# Shaping a nanobody interface on the ribonuclease P protein

The target was the protein component of ribonuclease P from Cytophagales, or possibly one domain of it. Ribonuclease P trims the 5′ leader from precursor tRNAs.

Target sequence: MRDCTFSKRERLHSKKLIKELFAKGSSFFLYPFKVIYLNQPNDTTHRLLVSVSKKKLRRAVDRNYIKRRVKEAYRLNKYVLEERGVPKKLIALIYVSQDLMGYREIEPKLKKILHKIPAAKNPTNE

Starting nanobody (VHH): EVQLVESGGGVVQPGGSLRLSCVASRIIKRLNAMAWYRQTPGNQRDWLATIDKDGDTFYADSVKGRFTVSRDNAKNTVYLQMNSLRPEDTALYYCRDEKRDYWGQGTLVTVSS

The two are predicted to dock like this:
Amino acid sequence: MRDCTFSKRERLHSKKLIKELFAKGSSFFLYPFKVIYLNQPNDTTHRLLVSVSKKKLRRAVDRNYIKRRVKEAYRLNKYVLEERGVPKKLIALIYVSQDLMGYREIEPKLKKILHKIPAAKNPTNE
Amino acid sequence: EVQLVESGGGVVQPGGSLRLSCVASRIIKRLNAMAWYRQTPGNQRDWLATIDKDGDTFYADSVKGRFTVSRDNAKNTVYLQMNSLRPEDTALYYCRDEKRDYWGQGTLVTVSS
Repeated sequence: MRDCTFSKRERLHSKKLIKELFAKGSSFFLYPFKVIYLNQPNDTTHRLLVSVSKKKLRRAVDRNYIKRRVKEAYRLNKYVLEERGVPKKLIALIYVSQDLMGYREIEPKLKKILHKIPAAKNPTNE
Repeated sequence: EVQLVESGGGVVQPGGSLRLSCVASRIIKRLNAMAWYRQTPGNQRDWLATIDKDGDTFYADSVKGRFTVSRDNAKNTVYLQMNSLRPEDTALYYCRDEKRDYWGQGTLVTVSS
């Protein structure tokens, strides 16, 4: 049975970890998202930050609209990370479009992102 | 049927410049978000830059400050201006329509002394 919850522990809140993610994280782009990720091998869950560009969507109601849909898409599709054996990571999803995309546009993009996040461990033996 | 055609690749010395063009078929009436990627043998295609339909630009860290993406909607064309080229920039360069998922055939850029 797939876990479709999105608990408080799975949310990235720590200012220290957010700074580390943006300073040391690897990134790729899959429109409309910039994706940043960083291995956290000692963590028990992946941790997600969803950010929406204030430059692109000036109204808070519009940014919250997008955040809700991105979190919902993550909640329903995060099983991809577990099935692929992806090591635990900090993940930032940064929405950079001016388009107010609905769930049906966001969800396929998010699923592709989850398939693209590297499953490879560090190259050294542990 | 070919939807996107890249051009402008060639051989250049380190430190040199090239400008790549990507022309979309006239069947594509309006450009959407357009991107440039590159690929070296044995590797996946690496994203370099995107220009969205509003003209805002996004760059990979490896090319930020050296490459500039731009668009000319009247000509249905996207450009990649590449400055301060390095040998590591040697690759096959592709243009992509991010919404329609069309790819061009690629144009080869070689940076060597």

The site combined strands and loops, with the target's aromatic F29 and Y31, aliphatic V96, basic K34, K55 and K56, and polar Q98 and D99. Numbering runs sequentially along each chain, without an antibody scheme. All structures and effects described here came from computation, and none was measured experimentally.

In the starting model, the binder's framework W47 and CDR2 residues T50 and F58 gathered around target F29, while its A33 and E98 lay against target Y31. Binder D52 and D56 formed salt bridges with target K56, and binder K53 formed one with target D99. Each round altered the running best and was compared with it. Substitutions always refer to the binder.

## CDR2 and the target's lysine pair

Round 1 made F58Y, and the modelled interface improved. The tyrosine lay against target F29 and V96, as the phenylalanine had, and nearby binder D56 gained a salt bridge to target K55. Adding a hydroxyl while keeping the ring plausibly suited a spot where hydrophobic surface meets lysines. This variant became the running best.

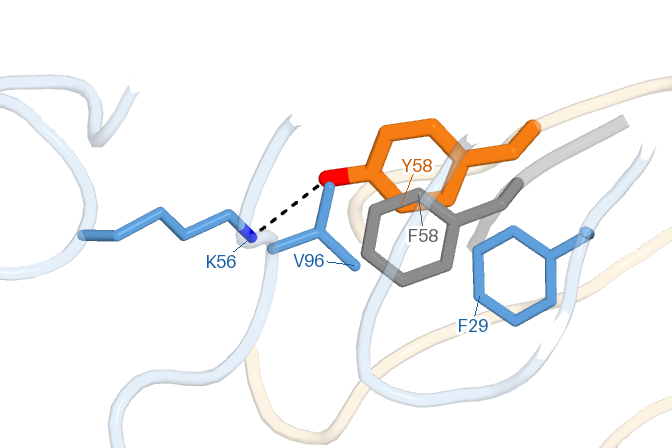
F58Y beside target F29, K56 and V96, with the old side chain in gray, the new one in orange and target residues in blue. Throughout, dashed lines are the polar contacts of just the one model drawn; a bond that most other predictions lack is treated as absent in the text.

In round 2, D54S was predicted to be tolerated, with no clear gain or loss. The aspartate in this CDR2 position had made a salt bridge with target K56 and a hydrogen bond with target Q98, whereas serine simply rested against that lysine. Those polar bonds were apparently dispensable. The running best kept D54.

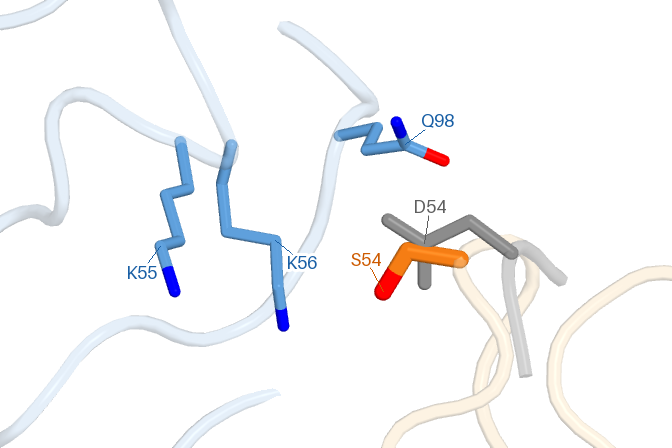
D54S with target K55, K56 and Q98.

Computed binding went down in round 3 with D54I+E98D. The variant could not be placed reliably, so its contacts were unknown. Isoleucine put a branched hydrocarbon where aspartate had met target K56 and Q98, and the shorter acid in CDR3 may have fallen short of target Y31. Either could have been responsible, and neither was kept.

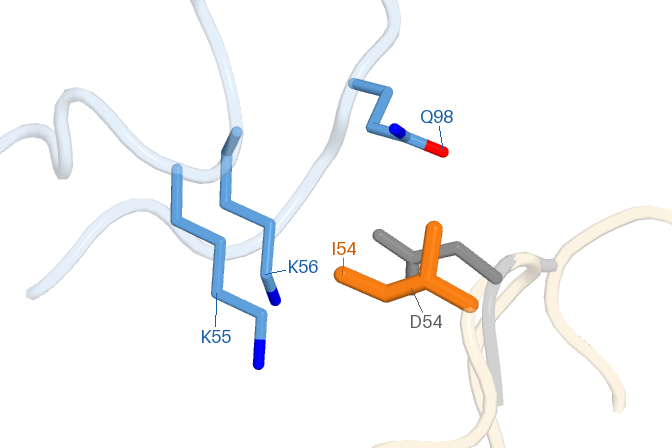
D54I near target K55, K56 and Q98.

Round 4 tested D54N alone, which was predicted to be damaging and was discarded. No dependable binding geometry emerged. Asparagine is close to aspartate in size but cannot form its salt bridge to target K56. Yet neutral serine had been tolerated, so charge alone was an inadequate explanation, and the contacts offered no better one.

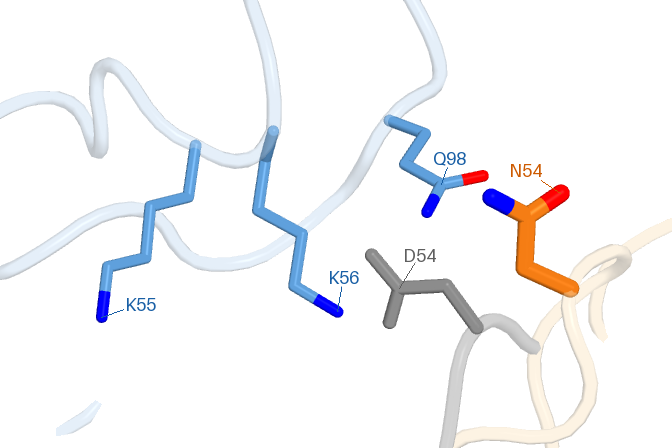
D54N alongside target K55, K56 and Q98.

## The aromatic patch and its charged border

With Y58I+E98L in round 5, the modelled interface deteriorated sharply. The substitutions removed the ring that covered target F29 and V96 and the glutamate that lay against target Y31, and the binder's position became uncertain. Hydrophobicity by itself evidently did not suffice, perhaps because aliphatic side chains lack a ring's flat face, but the two effects could not be separated.

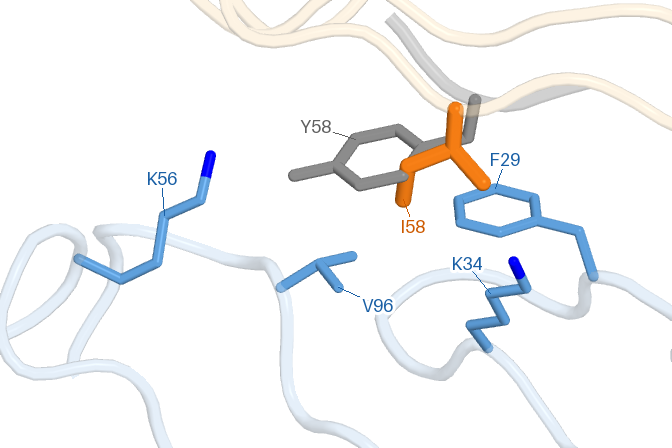
Y58I among target F29, K34, K56 and V96.

Round 6, N32R+D56E+K99E, was predicted to destabilize the complex. In CDR1, asparagine had grazed target Y31 and D99, and arginine found no lasting partner. Glutamate at 56 only brushed target K55 and K56, where aspartate had formed salt bridges. In CDR3, K99 had paired with target D99 and E105; its replacement hydrogen-bonded to target Y31 but brought a negative charge close to target D99. Lost ion pairs and added repulsion probably outweighed the new bond.

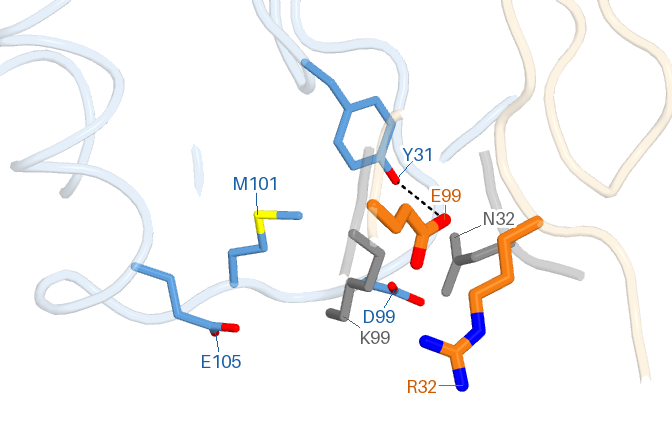
K99E and N32R with target Y31, D99, M101 and E105.

K53N+D56A lowered computed binding in round 7. Both substitutions neutralized CDR2 side chains that had been in salt bridges, K53 with target D99 and D56 with target K55 and K56. The model gave no trustworthy arrangement for the variant, and the loss could not be assigned to either position.

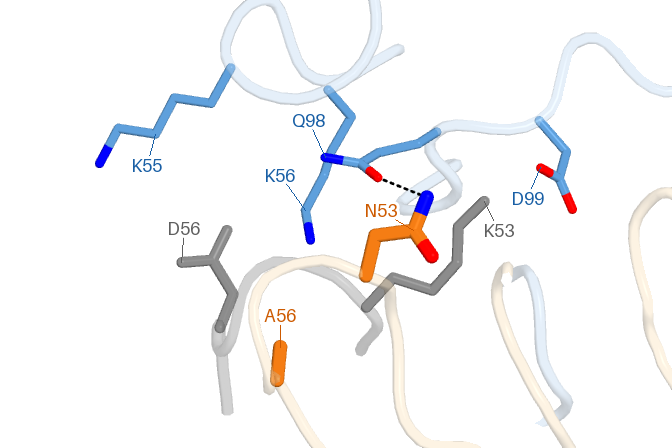
K53N and D56A near target K55, K56, Q98 and D99.

In round 8, N32Y+A33W+E98Y was predicted to be severely damaging. All three original residues had been near target Y31, with CDR1's A33 directly against it. Aromatic rings can stack well on a tyrosine, but so much added bulk may have crowded this one. Without a credible model of the complex, that remained an inference.

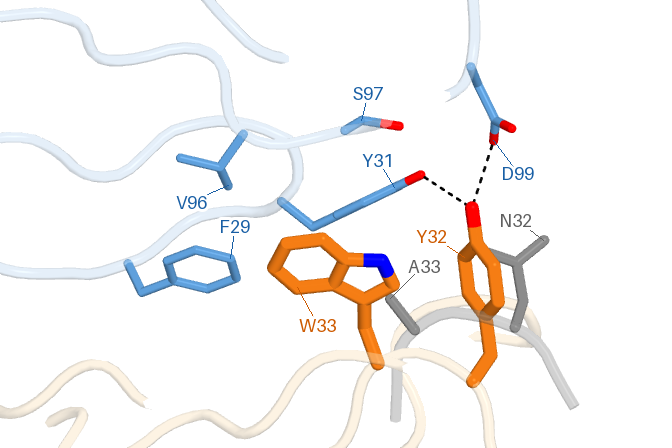
N32Y and A33W around target F29, Y31, V96, S97 and D99.

Round 9 made the single substitution D56Q, and the modelled interface deteriorated. Glutamine is longer than aspartate and uncharged, so it could not reproduce the salt bridges to target K55 and K56, and the binder was no longer convincingly placed. Together with the faint contacts of glutamate in round 6, this suggested that both charge and length mattered. The running best still carried only F58Y.

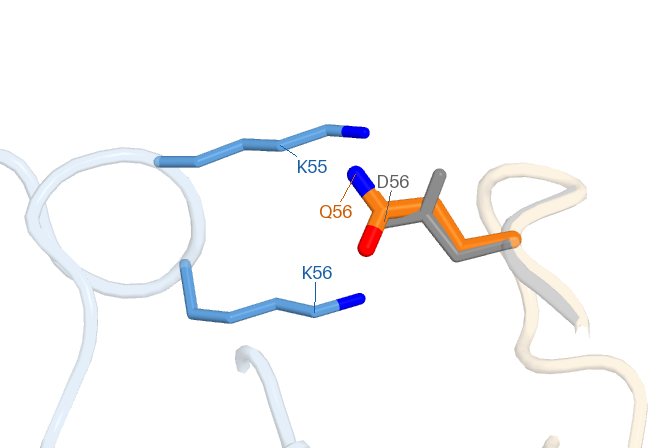
D56Q, laid onto the earlier design's pose, with target K55 and K56.

## CDR1 and CDR2 around target V96

Round 10 combined A33F+K53G+D54W and was predicted to be advantageous. Alanine at 33 had touched only target Y31, whereas phenylalanine also reached F29, V96 and S97. Tryptophan at 54 exchanged aspartate's polar bonds for packing against target K55, K56 and Q98, and glycine at 53 gave up the salt bridge to target D99.

Elsewhere, binder R96 lost its unfavorable proximity to target K109, binder E98 left target Y31, and binder K99 lost its pairing with target E105. Broader packing may have paid for the missing bonds, although no single substitution could be credited. All three entered the running best.

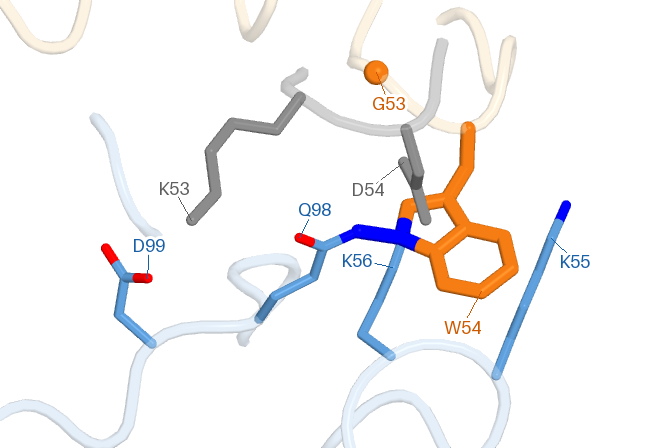
D54W and K53G beside target K55, K56, Q98 and D99.

Computed binding fell with D56T+Y58L in round 11. Threonine made only marginal contact with target K56, in place of aspartate's salt bridges to the lysine pair. Leucine kept target F29 and reached K34, but lost the tyrosine's contact with V96 and the hydrogen bond it had by then formed to K56. Binder W54 also came away from target K55 and K56, while binder E98 regained target Y31. CDR2 seemed to have loosened its hold on the lysines.

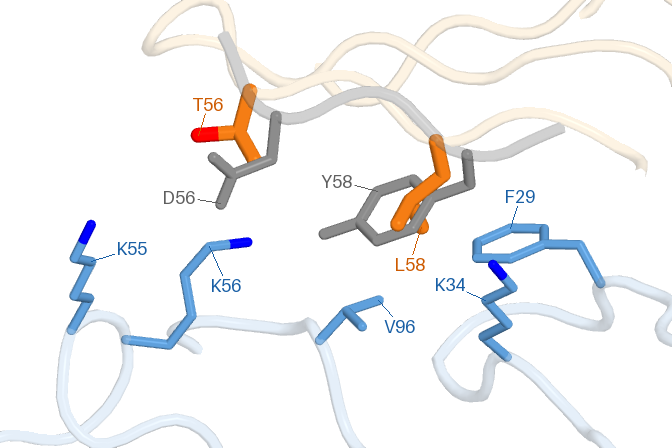
Y58L and D56T with target F29, K34, K55, K56 and V96.

Round 12 introduced F33Q+D56E+Y59G, which was predicted to destabilize the complex greatly. No reliable placement was found. Glutamine put a polar group where phenylalanine had met target F29, Y31 and V96, and glutamate again lengthened the acid facing the target's lysines. Binder Y59 had only skimmed target S27, though glycine there might have made the CDR2 backbone too flexible.

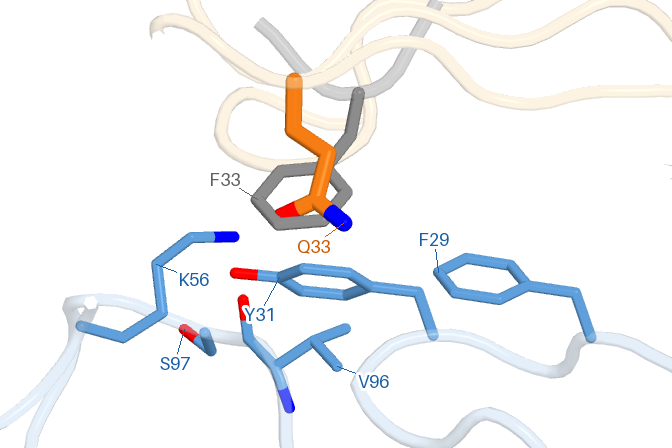
F33Q amid target F29, Y31, K56, V96 and S97.

F33L+D56N+E98L, in round 13, brought a large drop in computed binding and left the binder's position unresolved. Leucine kept position 33 hydrophobic, asparagine removed the charge facing target K55 and K56, and the other leucine replaced a glutamate then resting on target F29. The missing charge was a reasonable suspect given round 9, but it was not isolated. The round 10 design remained the running best.

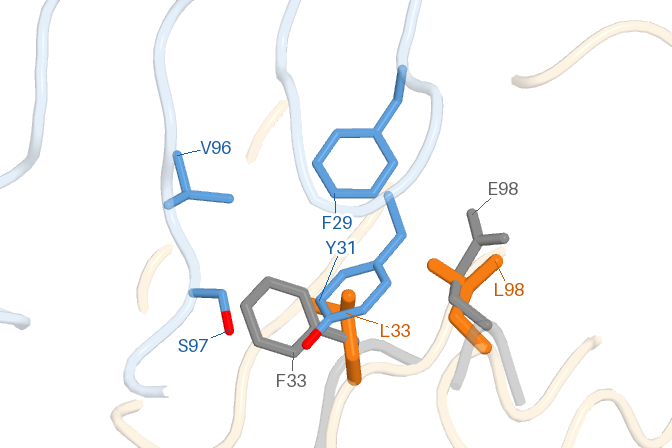
F33L and E98L, laid onto the earlier design's pose, with target F29, Y31, V96 and S97.

## The surface between target Y31 and K56

In round 14, F33V+W54S was predicted to be strongly advantageous. Valine kept target Y31 and V96 while releasing F29 and S97, and serine kept target K55 and K56 while releasing Q98. Binder D52 now fitted against target K56 and V96, and framework W47 reached target K34, although binder Y58 lost target F29. The smaller side chains may have let their neighbors settle closer to the target. Both were carried into the running best.

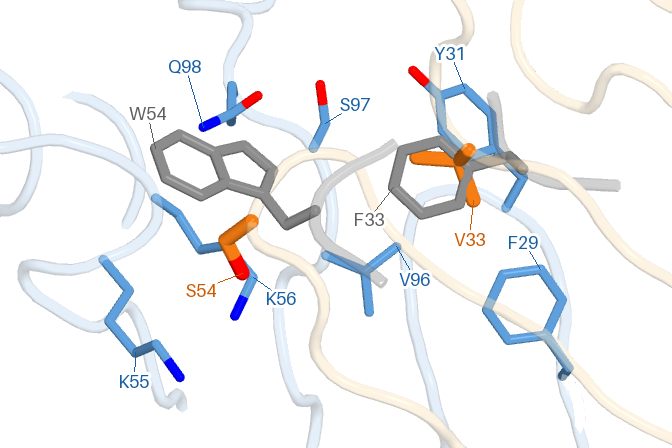
F33V and W54S with target F29, Y31, K55, K56, V96, S97 and Q98.

The modelled interface deteriorated markedly in round 15 with D52H+E98G+K99S, and the binder adopted a different orientation. D52 in CDR2 had formed a salt bridge with target K56; histidine instead hydrogen-bonded to target K34 and the backbone of F22. Position 98 traded target F29 and Y31 for a backbone hydrogen bond with S27, and serine at 99 hardly reached target S27, having lost the salt bridge to target D99. The new bonds apparently did not compensate for the original ion pairs and packing.

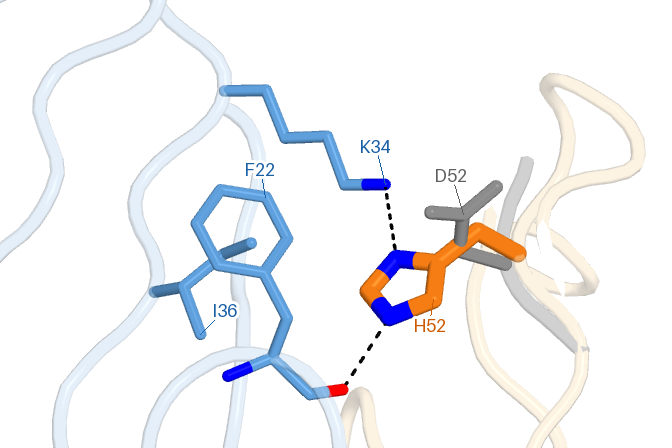
D52H, with the old binder laid onto the new pose, near target F22, K34 and I36.

Round 16, V33W+S54D+K99Y, was predicted to be highly damaging and yielded no convincing complex. Tryptophan may have been too large for valine's place against target Y31 and V96, and tyrosine could not replace the lysine's salt bridge to target D99. Aspartate at 54 had matched serine in round 2, though in different surroundings. None of the three was retained.

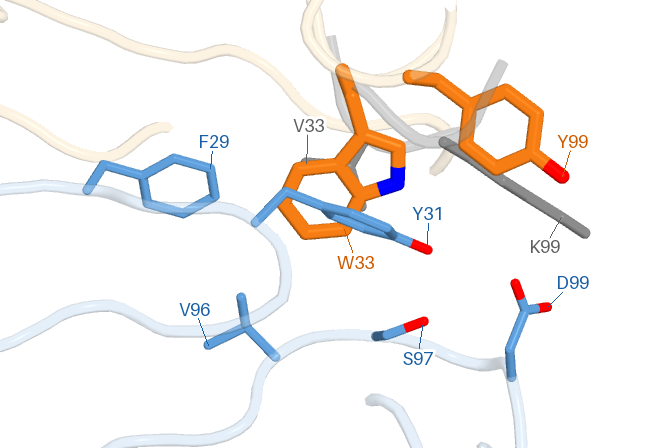
V33W and K99Y near target F29, Y31, V96, S97 and D99.

Round 17 made S54W alone, and computed binding went down steeply. Tryptophan touched target K56 and Q98, whereas serine had touched K55 and K56. Binder D52 lost its packing against target K56 and V96, and binder W47 lost target K34, undoing the gains of round 14. With valine at 33, the large ring seemed to obstruct the closer fit, even though it had been part of an improvement in round 10. Serine stayed.

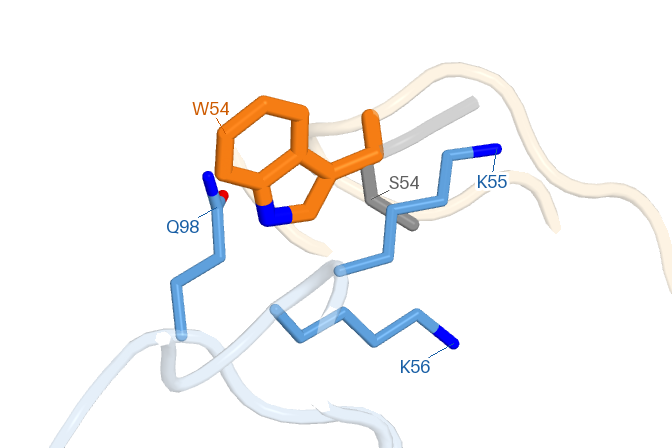
S54W beside target K55, K56 and Q98.

## What this target wants from a binder

The best design overall was that of round 14. It differed from the start by A33V+K53G+D54S+F58Y and had a confidently modelled interface, with much better predicted binding.

Final sequence: EVQLVESGGGVVQPGGSLRLSCVASRIIKRLNVMAWYRQTPGNQRDWLATIDGSGDTYYADSVKGRFTVSRDNAKNTVYLQMNSLRPEDTALYYCRDEKRDYWGQGTLVTVSS

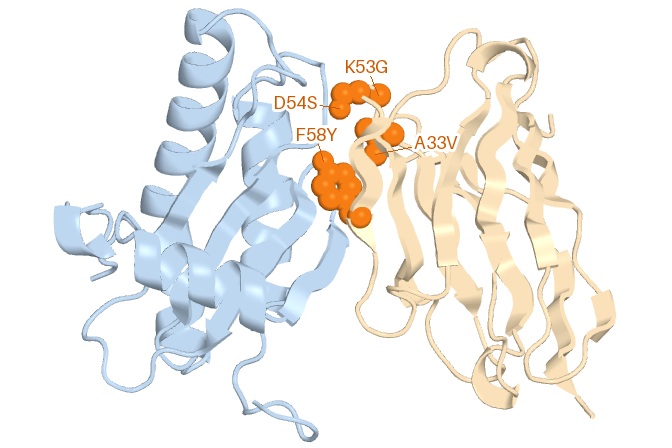
The whole final complex, with the target in pale blue, the binder in pale orange and side chains that differ from the start as orange spheres.

The predictions favored a hydrophobic center bordered by complementary charges. Binder W47, T50 and E98 covered target F29, V33 lay against target Y31 and V96, and Y58 met target K34 and V96. Tyrosine was preferred to phenylalanine at 58. A compact hydrophobic residue suited position 33, although valine's own contribution, like that of glycine at 53, was never isolated.

At the border, the predictions favored aspartates at binder positions 52 and 56 facing the target's K55 and K56 pair, a small serine at 54 between them, and lysine at 99 opposite target D99. Among these charges, only D56 was tested by itself, but every variant that replaced any of them, or binder E98, fared worse.

The computed results argued against neutralizing or lengthening D56 and against tryptophan at 54 alongside V33. Less directly, they disfavored tryptophan at 33, aliphatic residues at 58 and an acid facing target D99. Side chains small enough to let CDR2 sit close to the target appeared more valuable than large ones that made more contact of their own.